The target is the S1 motif domain of YdcI, an uncharacterized Bacillus subtilis protein: GMELQGTVRNVVDFGAFVDIGVKQDGLVHISKLSNQFVKHPLDVVSVGDIVTVWVDGVDVQKGRVSLSMV

The starting binder is an antibody Fv: VH: QVQLVQSGAEVKKPGSSVKVSCKASGGTSGDYRISWVRQAPGQGLEYLGYIFPDYGTIRYNQKFKGRVTITADKSTSTAYMELSSLRSEDTAVYYCARDVLDDLGEPGDNYWGQGTMVTVSS VL: DVVMTQSPLSLPVTLGQPASISCRSSQSLLKNNGITALYWFQQRPGQSPRRLIYKASDRDSGVPDRFSGSGSGTDFTLKISRVEAEDVGVYYCMQSIGVQTTFGQGTKLEIK

Folding the sequences together gives this model.
Amino acid sequence: GMELQGTVRNVVDFGAFVDIGVKQDGLVHISKLSNQFVKHPLDVVSVGDIVTVWVDGVDVQKGRVSLSMV
Amino acid sequence: QVQLVQSGAEVKKPGSSVKVSCKASGGTSGDYRISWVRQAPGQGLEYLGYIFPDYGTIRYNQKFKGRVTITADKSTSTAYMELSSLRSEDTAVYYCARDVLDDLGEPGDNYWGQGTMVTVSS
Amino acid sequence: DVVMTQSPLSLPVTLGQPASISCRSSQSLLKNNGITALYWFQQRPGQSPRRLIYKASDRDSGVPDRFSGSGSGTDFTLKISRVEAEDVGVYYCMQSIGVQTTFGQGTKLEIK
């Protein structure tokens, strides 16, 4: 639930990888990019964007933070 | 090393369906994509679609919309491609391929299955 | 759809000589993250495809250094500095810039 600012580092078919100032980038899944249906993550974000995100959880297996933009 | 083993050859009648499996062994942790590609006899490669099993994202080549279904079973490390309403033009070798993704979700190591011959004939 | 056009489609080469295969795309393959979504595959007779080059110029692990990829934008080249007998097969370029991944038509490399 923690609110953070981050920089979009890459955009792929399943979401956006966001640098939140820690060692491991977070992932915003495509379902968490907008309250509206998102056909492709590039319709919502681009590499280099500064975005506001909230922490949804931690994926220990992948060493990654799960993030949301909604 | 990742190995991809596909189900065996199939002979099918027009109008039926075929489901090809692709089982991965070895390095299954981390992000990956499974793609399906076919090759008709004497022809080039044709992309069918792909799935990111851990994220549920699936993309299809629009040429096959409504006839191709791609699924995955993470518990068995197996992906499936089903092609329905088969026609003689669907006679081809069907390949699965796996991309192990890097930490930014871009393709890294790439592996291919041995191929599955599907013959559609009356 | 992004159209991928290879030339030549048939390439007879003398053993030990260089070979060059061209691939052109109908639109730029450069992503906004700086990655060029262009890939090269080799298919030896009777075998599955094998990726040789990714990101236009990066060699896959285990691919001999006689294979090199170059180019940018819409024009790409695969070079083999000295062709060996095991290089016989069909070579495909592939793009993944859009939602539709497409292959070139293939270039059949043969020893003459």

Numbering is sequential along each chain. Binder residues are marked HC (heavy chain) or LC (light chain), and unmarked residues belong to the target. All structures and binding effects described here come from computation rather than experiment.

The site combines a hydrophobic surface around Phe14 and Leu27 with polar and charged neighbors. CDR-H2 covers Asp13 and Phe14, HC Asp31 pairs with Lys62 and Arg64, and CDR-H3 and CDR-L1 both hydrogen-bond to Asn10. Each mutant is made from, and compared with, the best design so far, called the incumbent. Mutations come in pairs, so their individual contributions can only be inferred.

## Mutant 1

HC Thr57Ala with HC Gly105Trp ranks far lower than the starting design. HC Thr57 originally rests against Asp13 and Phe14, while HC Gly105 grazes Val12 and Phe17. The mutant cannot be placed reliably, but alanine may give up packing while tryptophan crowds the loop.

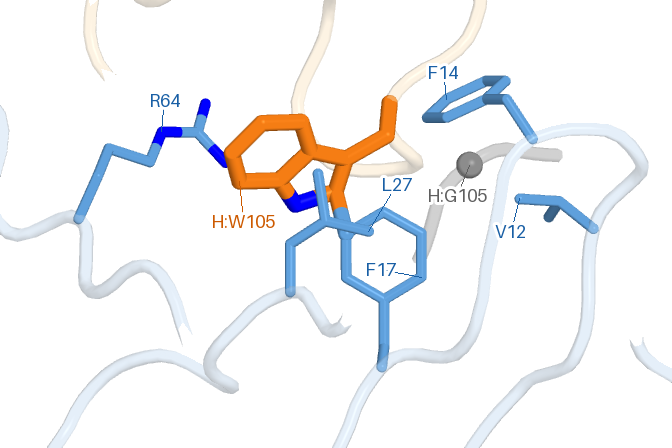
HC Gly105Trp near Val12, Phe14 and Phe17, with the old side chain gray, the new one orange and target residues blue. Only one of the repeated predictions is pictured each time, with dashes for its possible hydrogen bonds; some don't hold up in repeat predictions, and the text doesn't count them.

## Mutant 2

The predicted effect of HC Phe52Ile and HC Leu104Asn is negative. Isoleucine keeps the contact with Phe14 but loses Asp13, suggesting that a ring spans the pair better. Asparagine preserves leucine's contacts with Asn10. Elsewhere, hydrogen bonds to His29 and Gln24 appear, but HC Tyr55 loses its bond to Lys62.

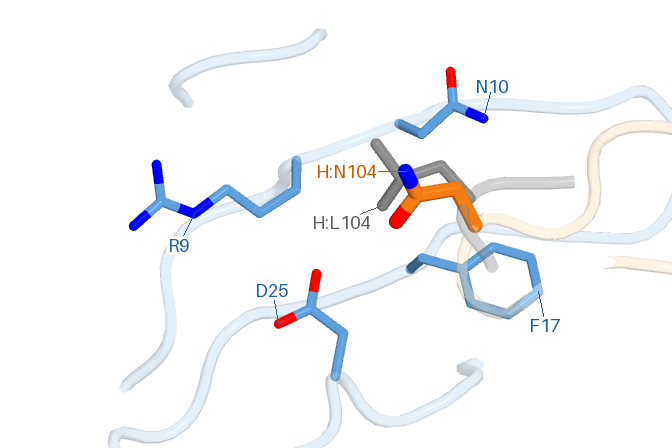
HC Leu104Asn beside Arg9, Asn10, Phe17 and Asp25.

## Mutant 3

With HC Tyr55Asn and HC Thr57Gln, predicted binding is greatly reduced, and no dependable complex emerges. In the incumbent, HC Tyr55 lies against Phe14, Leu27 and His29 and hydrogen-bonds to Lys62 and Arg64. Asparagine is probably too short to do both jobs, and glutamine may fit poorly in threonine's place beside Phe14.

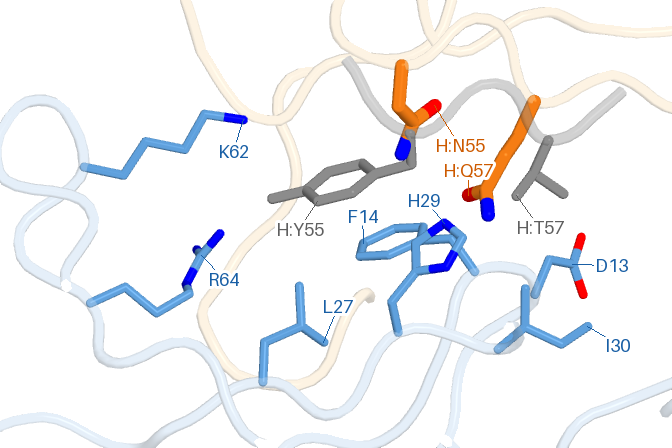
HC Tyr55Asn and HC Thr57Gln, overlaid on the incumbent's pose near Asp13, Phe14, His29 and Lys62.

## Mutant 4

Combining HC Leu104Tyr with HC Gly105Glu is computed to be strongly unfavorable. The original loop holds Asn10 through the backbone of HC Leu104. The new arrangement is uncertain, though larger side chains could distort this segment and bring a charge near hydrophobic Val12 and Phe17.

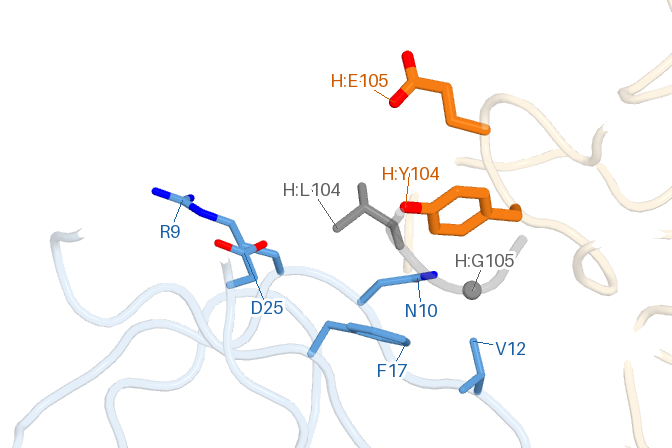
HC Leu104Tyr and HC Gly105Glu, overlaid on the incumbent's pose near Asn10, Val12 and Phe17.

## Mutant 5

LC Asn32Trp with LC Val99Gln ranks lower. Tryptophan touches Val47 as asparagine does, and glutamine turns a marginal contact with His40 into closer packing. These contacts do not explain the decline.

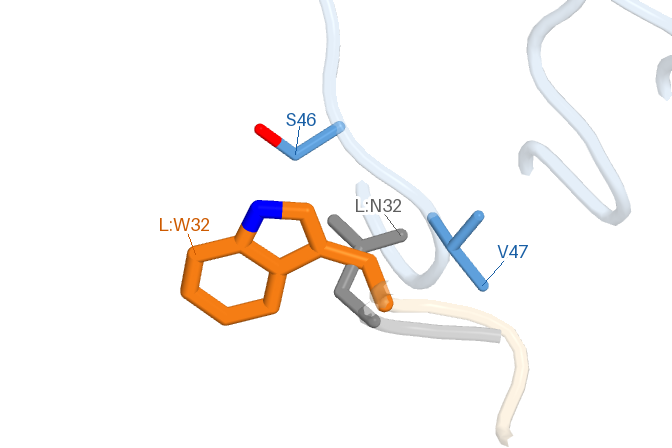
LC Asn32Trp beside Ser46 and Val47.

## Mutant 6

HC Asp54Ser and HC Leu104Tyr have a strongly negative predicted effect, leaving the binding geometry unresolved. Serine cannot reproduce the salt bridge from HC Asp54 to Lys62. Tyrosine again replaces the leucine beside Asn10, and its presence in two large losses suggests a poor fit there.

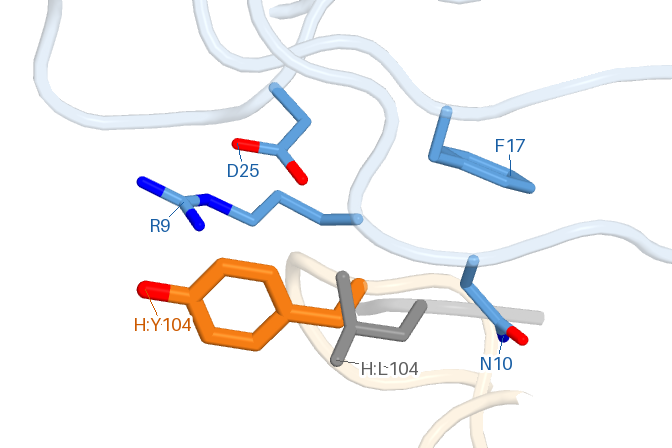
HC Leu104Tyr among Arg9, Asn10, Phe17 and Asp25.

## Mutant 7

Predicted binding is essentially unchanged by HC Asp31Glu and HC Tyr50Leu, so the incumbent stays. Glutamate retains the salt bridges to Lys62 and Arg64. Leucine gives up tyrosine's hydrogen bond and packing with Asp13, and Lys62 loses its bonds to HC Asp54 and HC Tyr55. Those interactions may be dispensable, or glutamate may compensate.

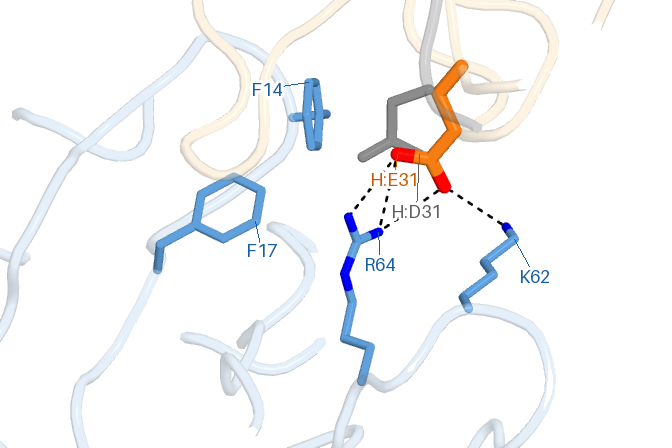
HC Asp31Glu near Lys62 and Arg64.

## Mutant 8

The mutant carrying HC Gly30Arg and HC Thr57Lys ranks far lower and has no trustworthy placement. HC Gly30 makes no persistent target contact, whereas HC Thr57 sits against Asp13 and Phe14. Lysine might complement Asp13 in charge yet be too long for this spot, and replacing glycine could also alter CDR-H1.

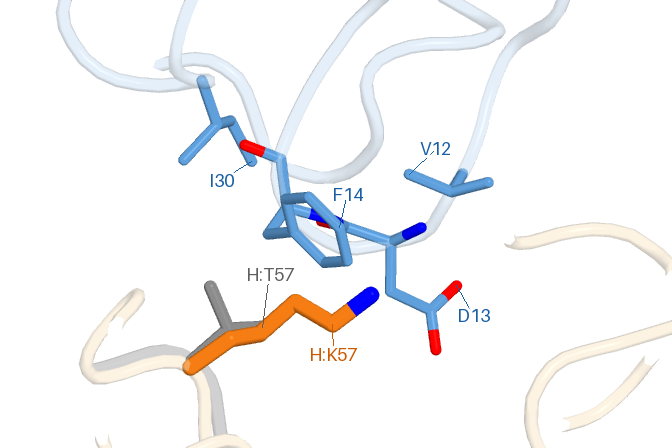
HC Thr57Lys, overlaid on the incumbent's pose near Asp13 and Phe14.

## Mutant 9

HC Thr57Ala, now with HC Asn110Phe, is computed to be unfavorable. Alanine still touches Phe14 but no longer Asp13, and neither residue at HC 110 engages the target steadily. HC Phe52 also loses Asp13, while HC Asp103 approaches Asp25. Thinner packing and repulsion between the two acids could both contribute.

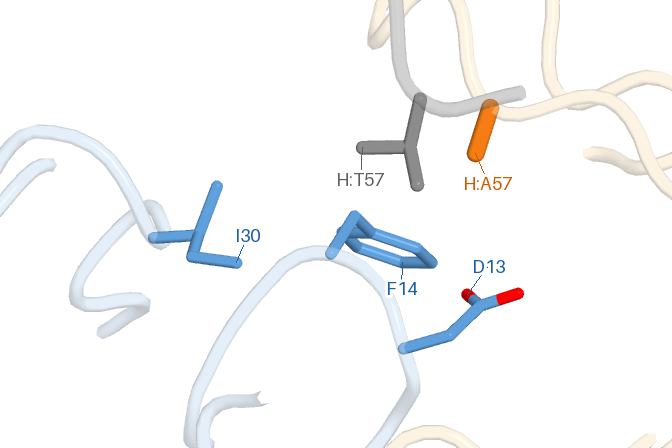
HC Thr57Ala beside Asp13, Phe14 and Ile30.

## Mutant 10

With HC Phe52Trp and HC Asp103Pro, predicted binding is reduced. Tryptophan keeps Phe14 and trades packing against Asp13 for a hydrogen bond. Where aspartate only brushes Phe17, proline lies against Phe17 and Asp25 and bonds to Asn10 through its backbone. However, HC Leu104 loses packing with Asn10, as does HC Asp31 with Lys62, which may outweigh these gains.

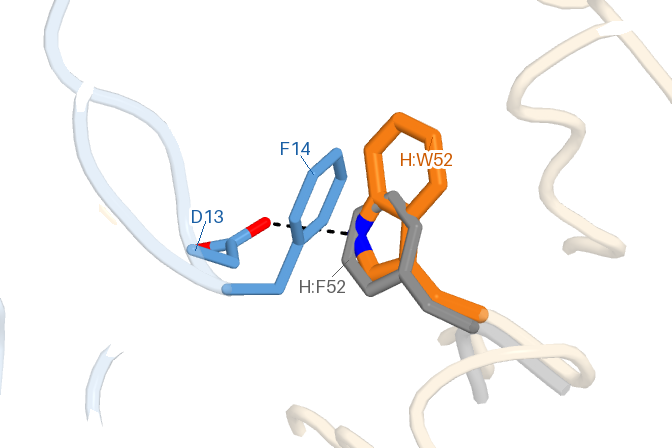
HC Phe52Trp beside Asp13 and Phe14.

## Mutant 11

HC Phe52Tyr with LC Asn32Gln ranks higher, and both mutations are carried forward. Tyrosine preserves the aromatic packing across Asp13 and Phe14. Glutamine, one methylene longer than asparagine, keeps the Val47 contact, adds packing with Ser46, and hydrogen-bonds to Ser46 and the Val47 backbone. That extra polar reach plausibly helps, as may new packing of HC Leu104 against Phe17 and LC Asn33 against Asn10.

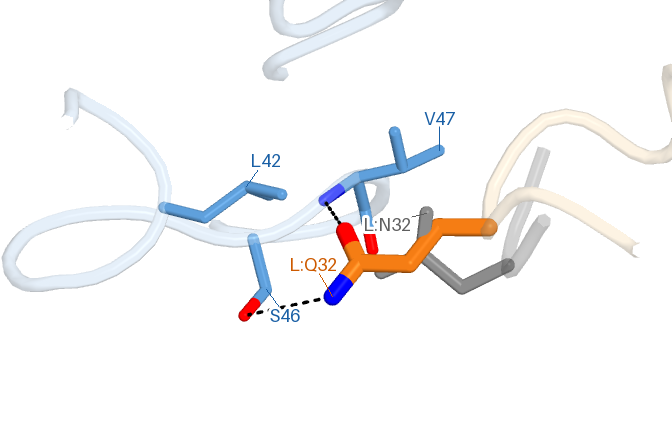
LC Asn32Gln near Leu42, Ser46 and Val47.

## Mutant 12

The predicted effect of HC Thr57Val and HC Leu104Arg is positive, making this mutant the incumbent. Valine resembles threonine in shape and maintains its packing with Asp13 and Phe14. Arginine keeps the backbone bond to Asn10 but exchanges leucine's packing partners, Asn10 and Phe17, for Arg9. It also forms a salt bridge with Asp25, which may offset the like charge of Arg9. HC Tyr52 gains a hydrogen bond to Asp13.

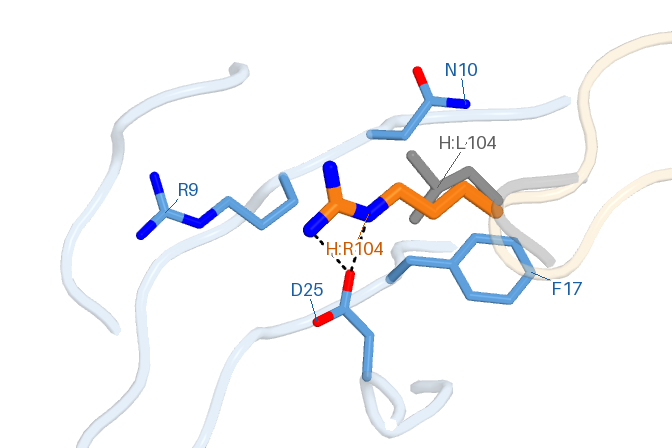
HC Leu104Arg among Arg9, Asn10, Phe17 and Asp25.

## Mutant 13

HC Tyr52Leu and LC Asn33Ser are together computed to be strongly unfavorable. Leucine retains Phe14 but loses both bonding and packing with Asp13, which also slips from HC Val57. Serine appears too short to replace asparagine's hydrogen bond to Asn10 and only skims the surface. Two polar anchors thus lose partners at once.

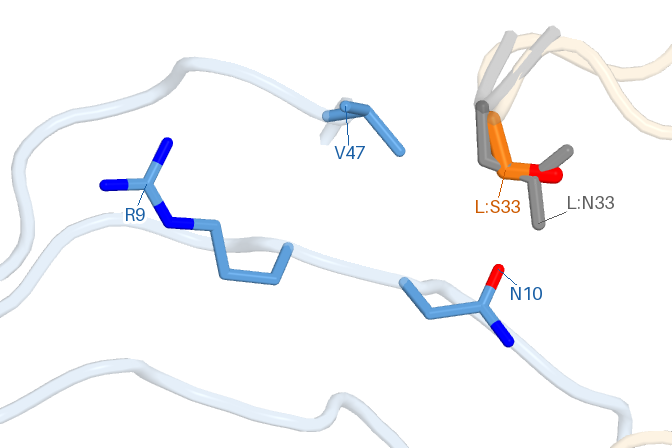
LC Asn33Ser near Arg9, Asn10 and Val47.

## Mutant 14

HC Arg33Gln and LC Val99Thr leave predicted binding about the same and are not retained. Neither residue at HC 33 has a lasting target contact, and threonine, like valine, merely grazes Asp13 and His40. HC Tyr52 loses its hydrogen bond to Asp13, suggesting that this bond is not essential.

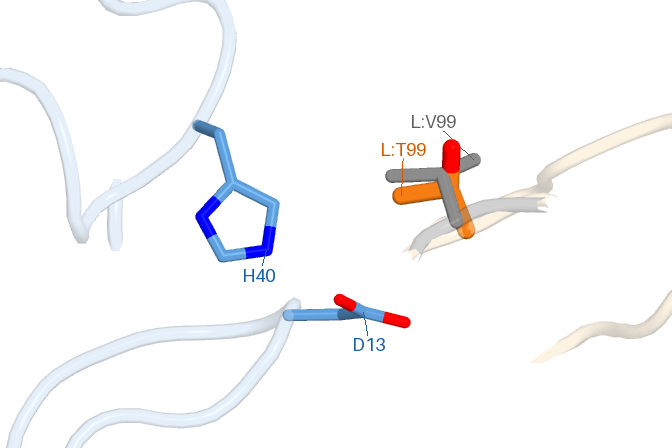
LC Val99Thr near Asp13 and His40.

## Mutant 15

HC Tyr52Lys with HC Arg59Glu ranks far lower, without a reliable model of the complex. Lysine removes the ring covering Asp13 and Phe14. Glutamate cannot donate arginine's hydrogen bonds to the backbones of Asp13 and Lys39, and it may repel Asp13.

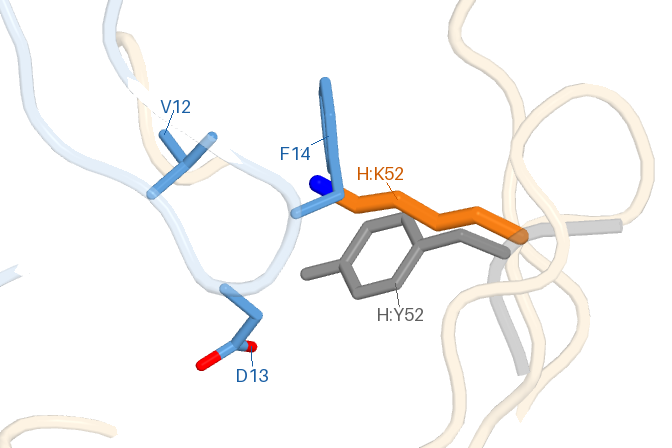
HC Tyr52Lys, overlaid on the incumbent's pose near Val12, Asp13 and Phe14.

## Mutant 16

Predicted binding is sharply reduced by HC Asp54Tyr and HC Asp103Trp. Tyrosine replaces the Lys62 salt bridge with a hydrogen bond to Asp59 and packing along Asp59, Gln61 and Lys62. Tryptophan leaves aspartate's partner, Gln24, for Val12, Phe14 and Phe17. Meanwhile, HC Tyr55 loses its bond to Lys62 and HC Val57 loses Asp13, so the added rings may disrupt more than they supply.

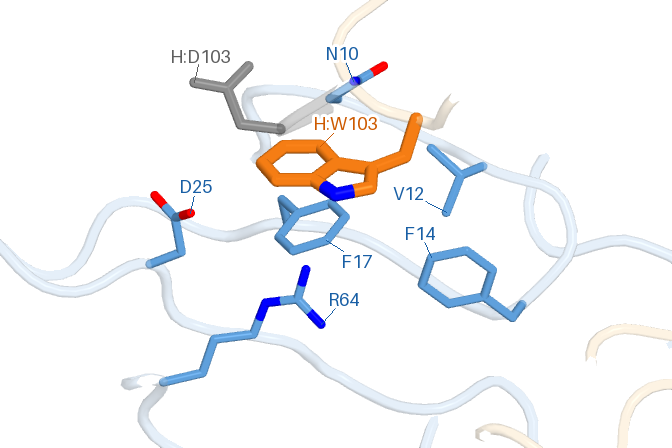
HC Asp103Trp near Val12, Phe14 and Phe17, with the incumbent overlaid on the mutant's pose.

## Mutant 17

For HC Gly105Ile and LC Gln32Tyr, the predicted effect is strongly negative. Isoleucine loses even glycine's faint contacts with Val12, Phe14 and Phe17. Tyrosine still touches Val47 but leaves Ser46 and bonds to the backbone of Val11 instead of Val47. HC Arg104 now approaches the like-charged Arg64, and packing around Asp13 thins, consistent with a shifted interface.

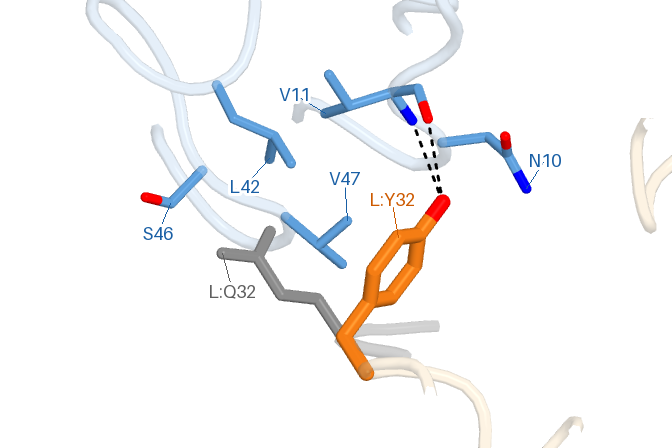
LC Gln32Tyr near Val11, Ser46 and Val47.

## Mutant 18

HC Tyr55Gly with HC Leu101Asp is computed to be highly unfavorable, and its placement is uncertain. Both original side chains press against Phe14. Glycine removes tyrosine's ring and hydroxyl, while aspartate would put a charge beside a hydrophobic surface.

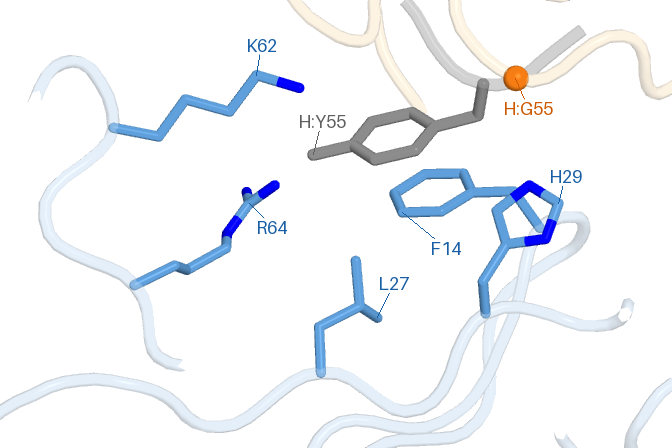
HC Tyr55Gly among Phe14, Leu27, His29, Lys62 and Arg64.

## The resulting design

The best design overall is mutant 12, which carries HC Phe52Tyr, HC Thr57Val, HC Leu104Arg and LC Asn32Gln. It ranks far higher than the starting design, and its interface is predicted with confidence.

Its sequence is: VH: QVQLVQSGAEVKKPGSSVKVSCKASGGTSGDYRISWVRQAPGQGLEYLGYIYPDYGVIRYNQKFKGRVTITADKSTSTAYMELSSLRSEDTAVYYCARDVLDDRGEPGDNYWGQGTMVTVSS VL: DVVMTQSPLSLPVTLGQPASISCRSSQSLLKQNGITALYWFQQRPGQSPRRLIYKASDRDSGVPDRFSGSGSGTDFTLKISRVEAEDVGVYYCMQSIGVQTTFGQGTKLEIK

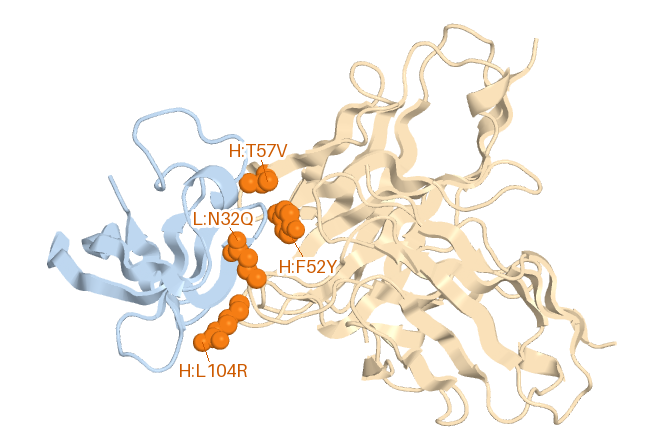
The final complex, with the target pale blue, the binder pale orange and side chains that differ from the start as orange spheres.

The predictions favor an interface centered on Asp13 and Phe14, covered by tyrosine at HC 52, a compact branched residue such as valine at HC 57, and hydrophobic HC Leu101. HC Tyr55 joins this packing to Lys62 and Arg64, a basic patch complemented by acids at HC 31 and HC 54. Around this center, the favored design has HC Arg59 bonding to target backbone, HC Arg104 pairing with Asp25, LC Asn33 holding Asn10, and LC Gln32 reaching Ser46 and Val47.

Although no mutation is tested alone, the predictions argue for keeping glycine at HC 105 and the rings at HC 52 and HC 55. They disfavor alanine or long side chains at HC 57, tyrosine at HC 104, and aromatic residues at LC 32. Added bulk generally fares poorly even when it creates contacts, and the favored changes preserve the central packing while extending polar interactions at its edges.